Changing a nanobody against UPF0235 protein ENO80_14580

The target is the bacterial UPF0235 protein ENO80_14580: MSQWYLKVRLTPRAGRNEVESWDGETLRVRVTAPPAEGQANKACRELLSKALDIPKSAIVLVQGAHSRDKVFRIEQGEPDIVGRFRRQ

The starting nanobody and first parent, numbered sequentially along its chain: QVQLQESGGGLVQAGDSLRLSCAASGRTDSLFYMGWFRQAPGKEREFVAGIVLLDGVTHYADFVKGRFTISRDNVKNTVYLQMNSLKPEDTAVYYCAAGRHIPGTRPYDNPDYWGQGTQVTVSS

This is the structural model for those sequences.
Amino acid sequence: MSQWYLKVRLTPRAGRNEVESWDGETLRVRVTAPPAEGQANKACRELLSKALDIPKSAIVLVQGAHSRDKVFRIEQGEPDIVGRFRRQ
Amino acid sequence: QVQLQESGGGLVQAGDSLRLSCAASGRTDSLFYMGWFRQAPGKEREFVAGIVLLDGVTHYADFVKGRFTISRDNVKNTVYLQMNSLKPEDTAVYYCAAGRHIPGTRPYDNPDYWGQGTQVTVSS
């Protein structure tokens, strides 16, 4: 079984694109894109793709299309995000 | 607390079909997935099939090979396992299992709740 689920708190219109932190439950992500027309969601998927080293096609938004609080289904890779995303 | 109750097991001949049901009751709003495991005598319990309740995505063990189908009733917390083309090696106790969301982990790795099991026996 290869898939797992990731909770994300997305901040649109931020000063830069970054995966900010993971608190053991939710990954905090910032994107410069506005929230309109799915632009922030698209930017978030692109950033997650780079950060996790996983194709964008394996990152599917399954909850929260119109909310800052989102759940993505990740269709490959291991759910080891702790060491990559800690921030102060 | 969540209680799981299986039904539909029995004795059938090779090539027959059976449909198992599992009803969840109690504090079911915390459930993230439901699924089926099985255990034959002298063997370890193994995953059979599961469904994630959030998005309806299903998963199957490789030995299923398209013979079994898991489904759910979206209004009730009930899942079904349709088992077609049964073989003697499918003989086992079938357990319903369910789990909560543990962020950043895979479904089915460590179910929180288990049913009592229902026997499926397939004779040749």

All structures and binding outcomes here are computed predictions, not assay measurements.

Mutant 1. True or false: changing Asp55 to Tyr and Val57 to Ile, both in CDR2, is predicted to favor binding over the parent.

Result: False; it is predicted to disfavor binding strongly, and the parent stays. The binder's Asp55 hydrogen-bonds to target Tyr5 and forms a salt bridge with target Arg73, against which Val57 also rests. The mutant has no reliable placement on the target. Losing the negative charge is a plausible cause, but the two changes cannot be separated.

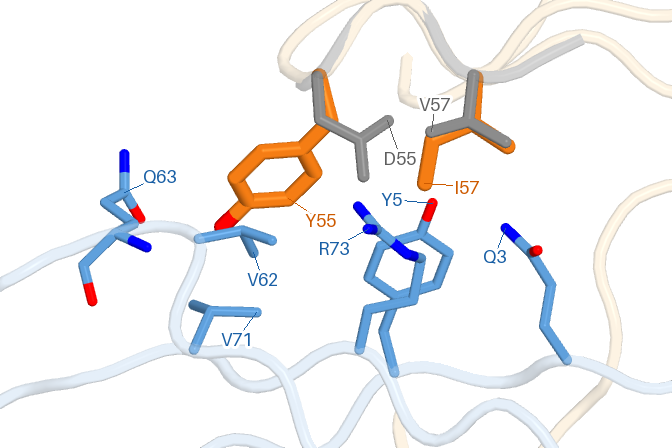
Asp55 to Tyr and Val57 to Ile, overlaid on the parent's pose near target Tyr5 and Arg73, with old side chains gray, new ones orange and target residues blue. Here and below, any dashes link polar atoms that lie close in one sampled model; only those that persist from model to model count as bonds in the text.

Mutant 2. If CDR3 Pro103 were changed to Lys, would the binder be expected to lose grip?

Result: Yes, its predicted grip loosens, so the change is dropped. Pro103 lies against Glu25 in a target loop. Lysine could in principle pair with that acid, but the mutant's position is uncertain, so there is no evidence that it does.

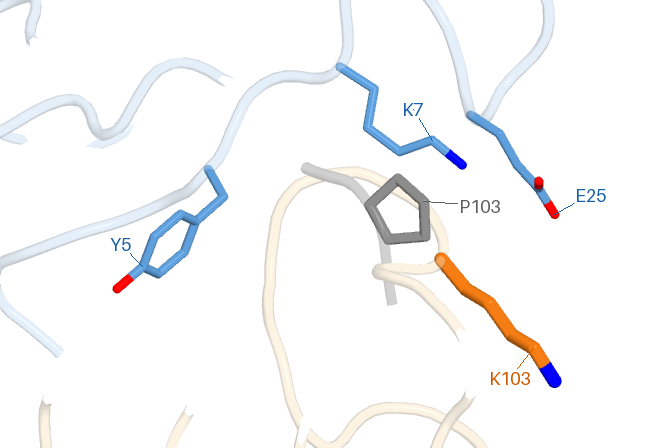
Pro103 to Lys, with target Tyr5, Lys7 and Glu25.

Mutant 3. With CDR2 Leu54 changed to Phe, does the modelled binder still hold on as well as the parent?

Result: No, it is predicted to hold far less well, and Leu54 stays. The leucine sits against the target's strand residues Val62, Gln63 and Val71. With phenylalanine, no dependable arrangement emerges. Both side chains are hydrophobic, so the ring's bulk or shape is the likely problem.

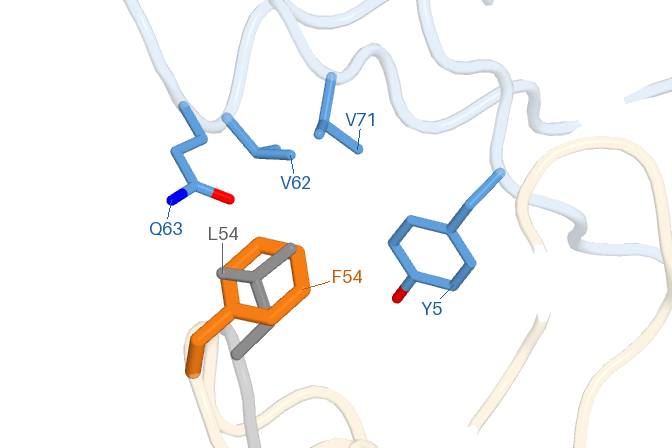
Leu54 to Phe, with target Val62, Gln63 and Val71.

Mutant 4. True or false: Leu54 to Tyr, together with Gly104 to Lys in CDR3, is predicted to favor binding.

Result: False; predicted binding falls sharply, and neither change is kept. The binder's Gly104 only grazes target Tyr5 and Pro79, while Leu54 has the strand contacts just described. The mutant cannot be placed with confidence. This fits a dislike of rings at 54, though replacing a flexible glycine may also contribute.

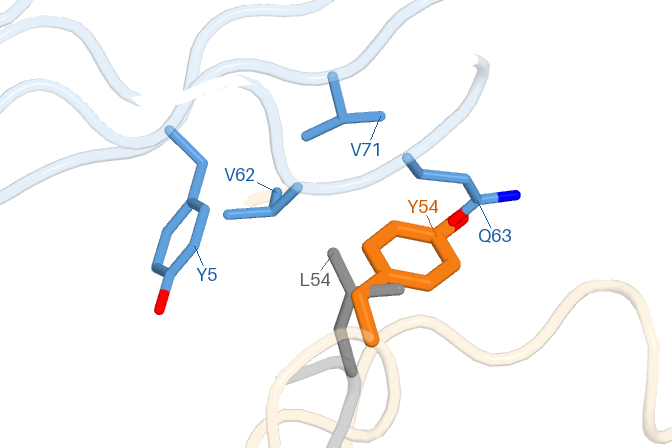
Leu54 to Tyr, with target Val62, Gln63 and Val71.

Mutant 5. Would changing Asp55 to Val be expected to loosen the binder's grip?

Result: Yes, the predicted grip is much looser, and the parent stays. Valine can neither hydrogen-bond to target Tyr5 nor pair with target Arg73, and the binding geometry becomes unclear. This change comes alone, so it points to the aspartate itself, probably its carboxylate.

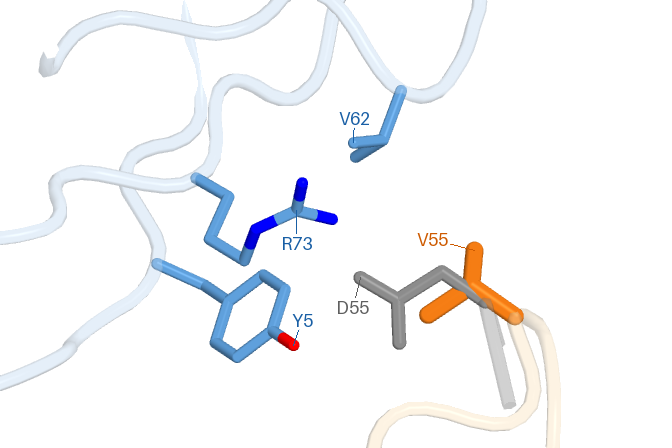
Asp55 to Val, overlaid on the parent's pose beside target Tyr5, Val62 and Arg73.

Mutant 6. With CDR2 Val52 changed to Leu, is the binder predicted to hold on as well as before?

Result: No, its predicted hold is far weaker, so Val52 stays. The valine presses against target Tyr5, while the leucine mutant has no trustworthy pose. Leucine is only one carbon larger but branches farther out, which suggests a snug fit beside the tyrosine.

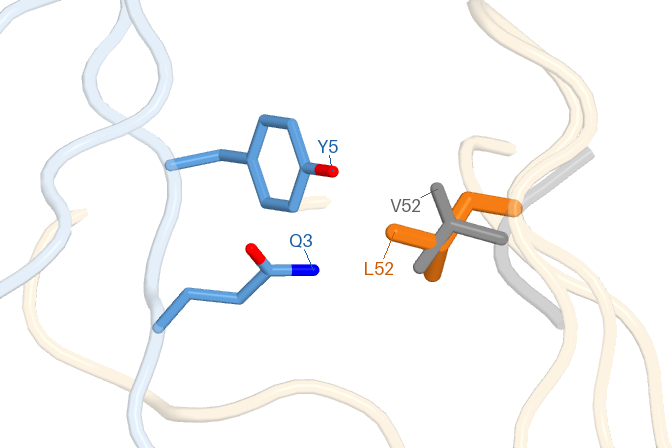
Val52 to Leu, with target Gln3 and Tyr5.

Mutant 7. True or false: Arg106 to Leu and Tyr108 to Leu, both in CDR3, are predicted to favor binding.

Result: False; they are predicted to disfavor it and are discarded. The binder's Arg106 hydrogen-bonds to the backbone of target Met1, Ser2 and Gly77, lies against Pro79 and forms a salt bridge with Glu78. Its Tyr108 touches target Met1. Leucine cannot replace those polar bonds, and the mutant's placement is doubtful, though either change could be responsible.

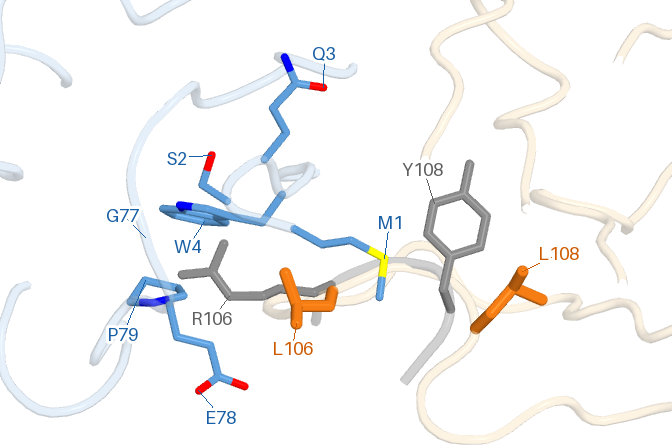
Arg106 to Leu and Tyr108 to Leu, with target Met1, Ser2, Gly77, Glu78 and Pro79.

Mutant 8. If Asp55 became Thr and Pro103 became Tyr, would the modelled binder lose grip?

Result: Yes, its predicted grip loosens greatly, and the parent stays. No convincing complex emerges. Threonine can hydrogen-bond but lacks aspartate's charge for target Arg73. Since replacing Asp55 alone is already costly, this says little about tyrosine in place of the proline beside target Glu25.

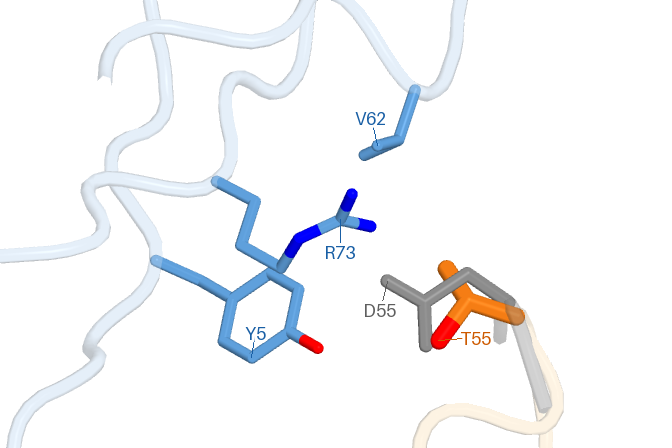
Asp55 to Thr, overlaid on the parent's pose beside target Tyr5, Val62 and Arg73.

Mutant 9. With Leu54 changed to Val, is the binder predicted to hold on as well as before?

Result: Yes, and its predicted hold is far better, making this the new parent. Valine keeps the contacts with target Val62 and Gln63, gives up Val71 and gains Tyr5. Taken with the phenylalanine result, this suggests that a compact hydrophobic side chain lets CDR2 settle best against the strands.

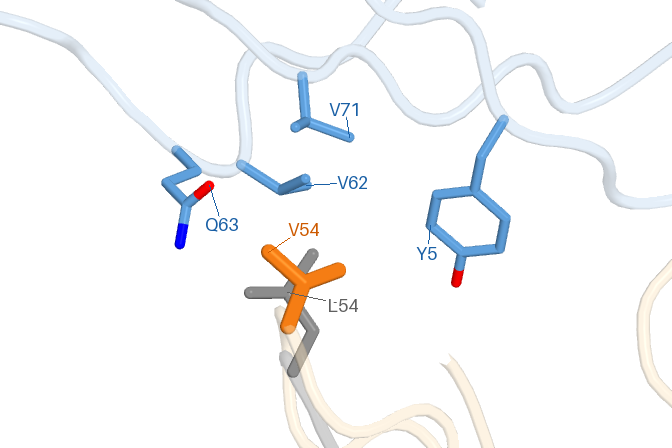
Leu54 to Val, with target Tyr5, Val62, Gln63 and Val71.

Mutant 10. True or false: CDR3 Pro107 to His is predicted to favor binding over the new parent.

Result: False; it is predicted to disfavor binding heavily, so Pro107 stays. The proline rests on target Met1 and Tyr5, whereas histidine makes no lasting contact with the target. Proline may supply both a small nonpolar surface and a backbone restraint that shapes CDR3.

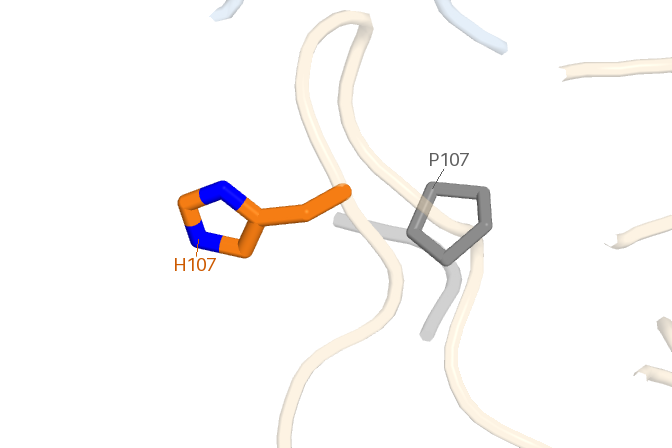
Pro107 to His, with the parent overlaid on the new pose and no target residue near enough to draw.

Mutant 11. Would Phe32 to Ile in CDR1, with His101 to Lys in CDR3, be expected to loosen the grip?

Result: Yes, the predicted grip loosens a great deal, and both changes are dropped. At binder position 32, contact shifts from target Tyr5 to Lys7. His101 touches both of those residues and hydrogen-bonds to the Tyr5 backbone, but its lysine replacement merely brushes target Gly24. The binder's Ile102 now meets Tyr5. Losing two rings from this tyrosine may explain the decline, though neither change is isolated.

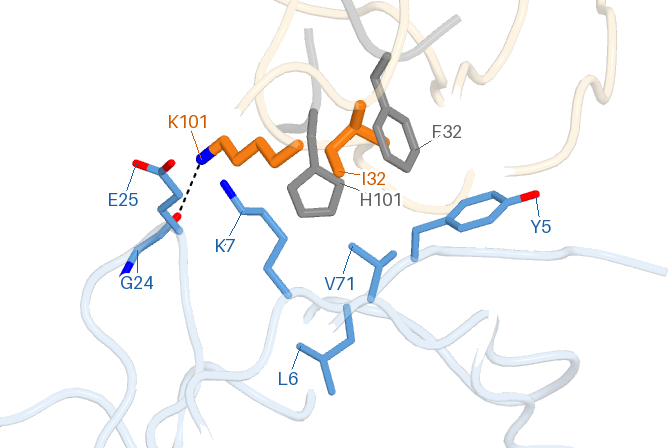
His101 to Lys and Phe32 to Ile, with target Tyr5, Lys7 and Gly24.

Mutant 12. With Val54 returned to Leu and His101 changed to Leu, does the modelled binder hold on as well as the parent?

Result: No, it is predicted to hold less well, and the parent stays. Leu54 touches target Gln63 and Val71 but loses Tyr5 and Val62. Leu101 keeps only target Lys7, giving up both the packing and the backbone bond at Tyr5. Undoing the valine could explain the decline by itself, so leucine at 101 is hard to judge.

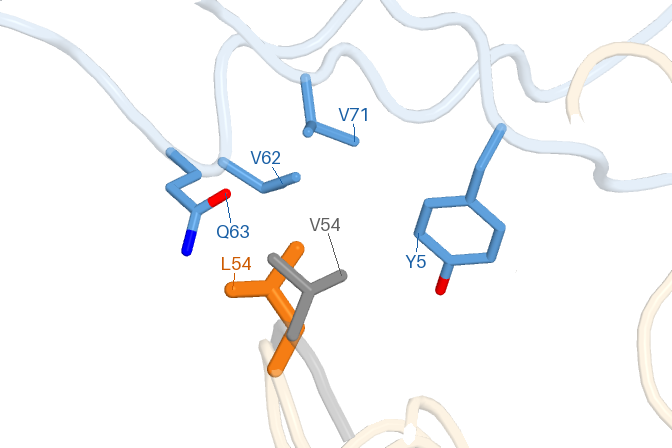
Val54 to Leu, with target Tyr5, Val62, Gln63 and Val71.

Mutant 13. True or false: Asp55 to Gly with Pro103 to Glu is predicted to favor binding.

Result: False; predicted binding is far poorer, and neither is kept. In this parent, Asp55 engages target Tyr5, Val62 and Arg73, and Pro103 touches target Trp22 and Glu25. The mutant's pose is unresolved. Glycine removes the salt bridge, while glutamate may put like charges together near Glu25, and either could hurt.

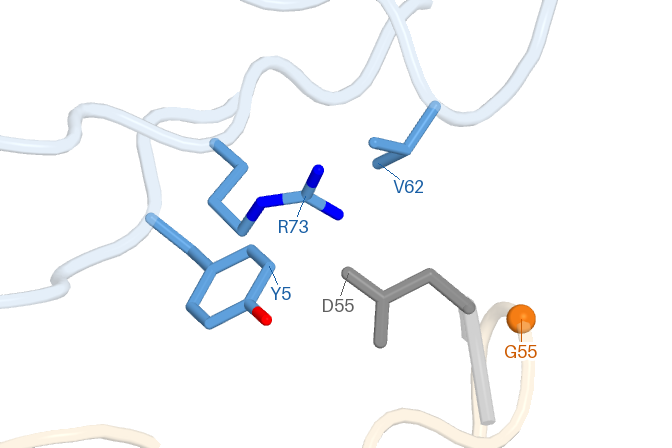
Asp55 to Gly, overlaid on the parent's pose beside target Tyr5, Val62 and Arg73.

Mutant 14. If His101 became Phe and its CDR3 neighbor Ile102 became Lys, would the modelled binder lose grip?

Result: No, its predicted grip tightens, and both changes enter the parent. Phe101 gives up the backbone hydrogen bond but still lies against target Tyr5 and Lys7 and adds Glu25. The binder's Pro103 also gains target Gly24. Position 102 has no persistent target contact before or after, so the ring is the likelier contributor, although the pair is not separated.

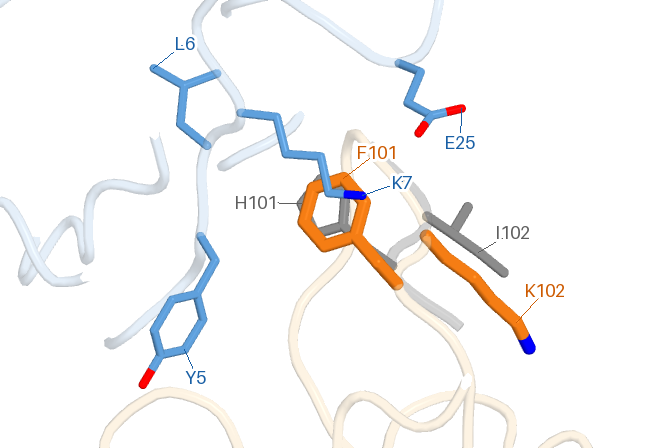
His101 to Phe and Ile102 to Lys, with target Tyr5, Lys7 and Glu25.

Mutant 15. With Phe101 changed to Thr, is the binder predicted to hold on as well as before?

Result: No, its predicted hold is much weaker, so Phe101 stays. Phenylalanine spans target Tyr5, Lys7 and Glu25, while threonine only skims Tyr5. The short side chain appears unable to cover this surface.

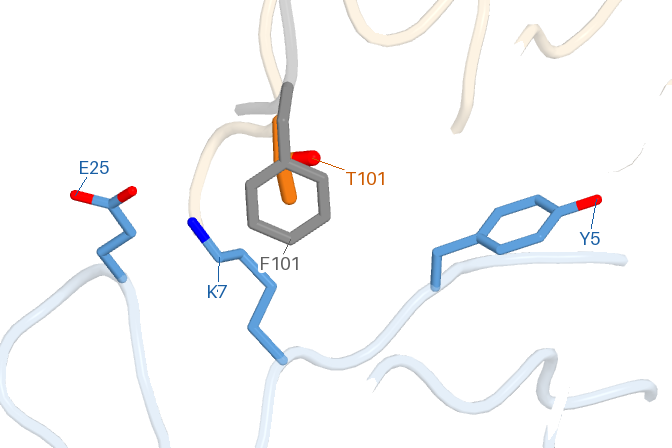
Phe101 to Thr, with target Tyr5, Lys7 and Glu25.

Mutant 16. True or false: Pro103 to Ile is predicted to favor binding over the parent.

Result: True; predicted binding improves, and Ile103 is carried forward. Isoleucine keeps proline's contacts with target Trp22, Gly24 and Glu25 and reaches strand residue Leu6 and helix residue Ile81. The binder's Phe101 now touches Leu6 too. The site seems to be a hydrophobic patch despite the nearby acid, which could also explain why lysine fares poorly.

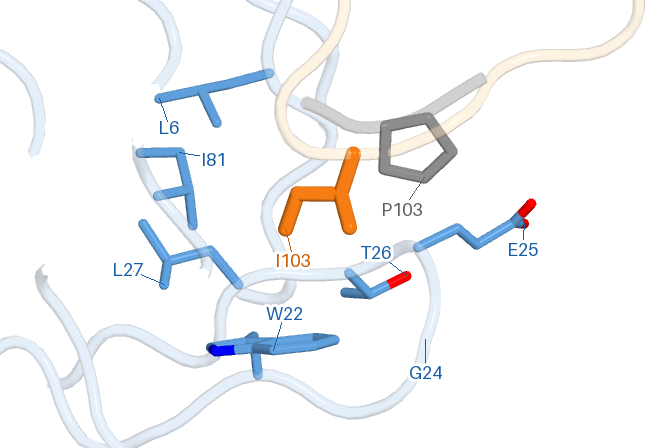
Pro103 to Ile, with target Leu6, Trp22, Gly24, Glu25 and Ile81.

Mutant 17. Would CDR2 His59 to Phe, with Arg106 to Gln, be expected to loosen the grip?

Result: Yes, the predicted grip loosens markedly, and the parent stays. Either ring at binder position 59 touches target Met1. Gln106, however, just grazes target Gln3, losing arginine's backbone bonds to Ser2 and Gly77, its salt bridge with Glu78 and its packing on Trp4 and Pro79. The binder's Ile103 trades target Glu25 for Trp4, and Pro107 leaves target Tyr5. Losing arginine is the likelier cause, though it is not tested alone.

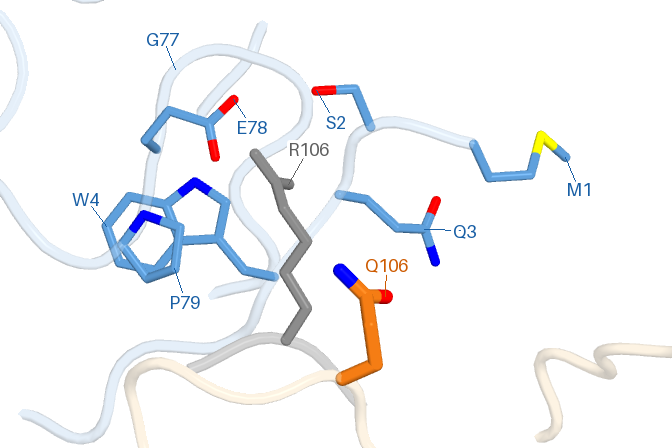
Arg106 to Gln, with target Ser2, Gln3, Trp4, Gly77, Glu78 and Pro79.

Mutant 18. With Phe101 changed to Asn, does the modelled binder still hold on as well as the parent?

Result: No, it is predicted to hold less well, and Phe101 stays. Asparagine hydrogen-bonds to the backbone of target Tyr5, as histidine does, but loses the packing on Tyr5, Leu6, Lys7 and Glu25. That bond may explain why the decline is milder than with threonine, yet it does not seem to make up for the ring.

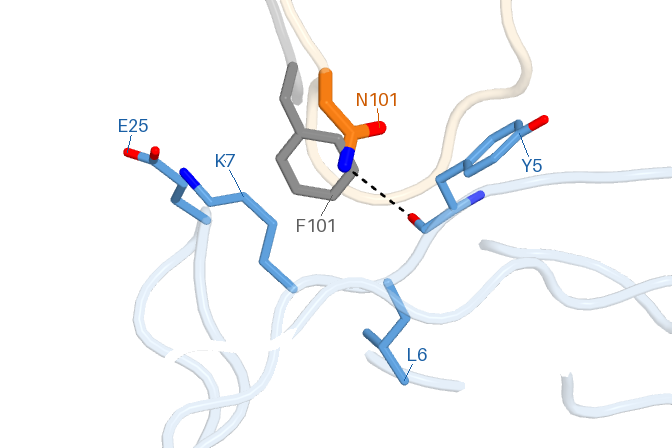
Phe101 to Asn, with target Tyr5, Leu6, Lys7 and Glu25.

The best design overall is mutant 16, which carries Leu54 to Val, His101 to Phe, Ile102 to Lys and Pro103 to Ile. It is predicted to bind far better than the starting nanobody, with a confidently modelled interface.

Its sequence is: QVQLQESGGGLVQAGDSLRLSCAASGRTDSLFYMGWFRQAPGKEREFVAGIVLVDGVTHYADFVKGRFTISRDNVKNTVYLQMNSLKPEDTAVYYCAAGRFKIGTRPYDNPDYWGQGTQVTVSS

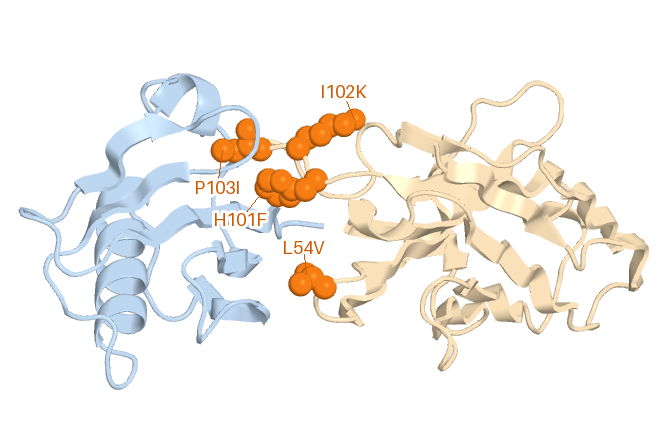
The whole final complex, with the target pale blue, the binder pale orange and side chains that differ from the start as orange spheres.

The predictions favor a binder that surrounds target Tyr5, using Phe32, Val52, Val54, Asp55, Phe101 and Pro107. In CDR2, they favor compact valines at 52 and 54 and an aspartate at 55 that bonds to target Tyr5 and Arg73. In CDR3, they favor an aromatic ring at 101, a branched hydrophobic side chain at 103 for target Leu6, Trp22 and Ile81, and proline at 107. Arginine at 106, which ties the target's N-terminus to its Gly77 and Glu78 loop, also appears important, though it is only replaced alongside other changes. Lys102 has no demonstrated role of its own.

The predictions argue against larger side chains at 52 or 54, removing the acid at 55, short polar residues at 101, lysine at 103 and histidine at 107.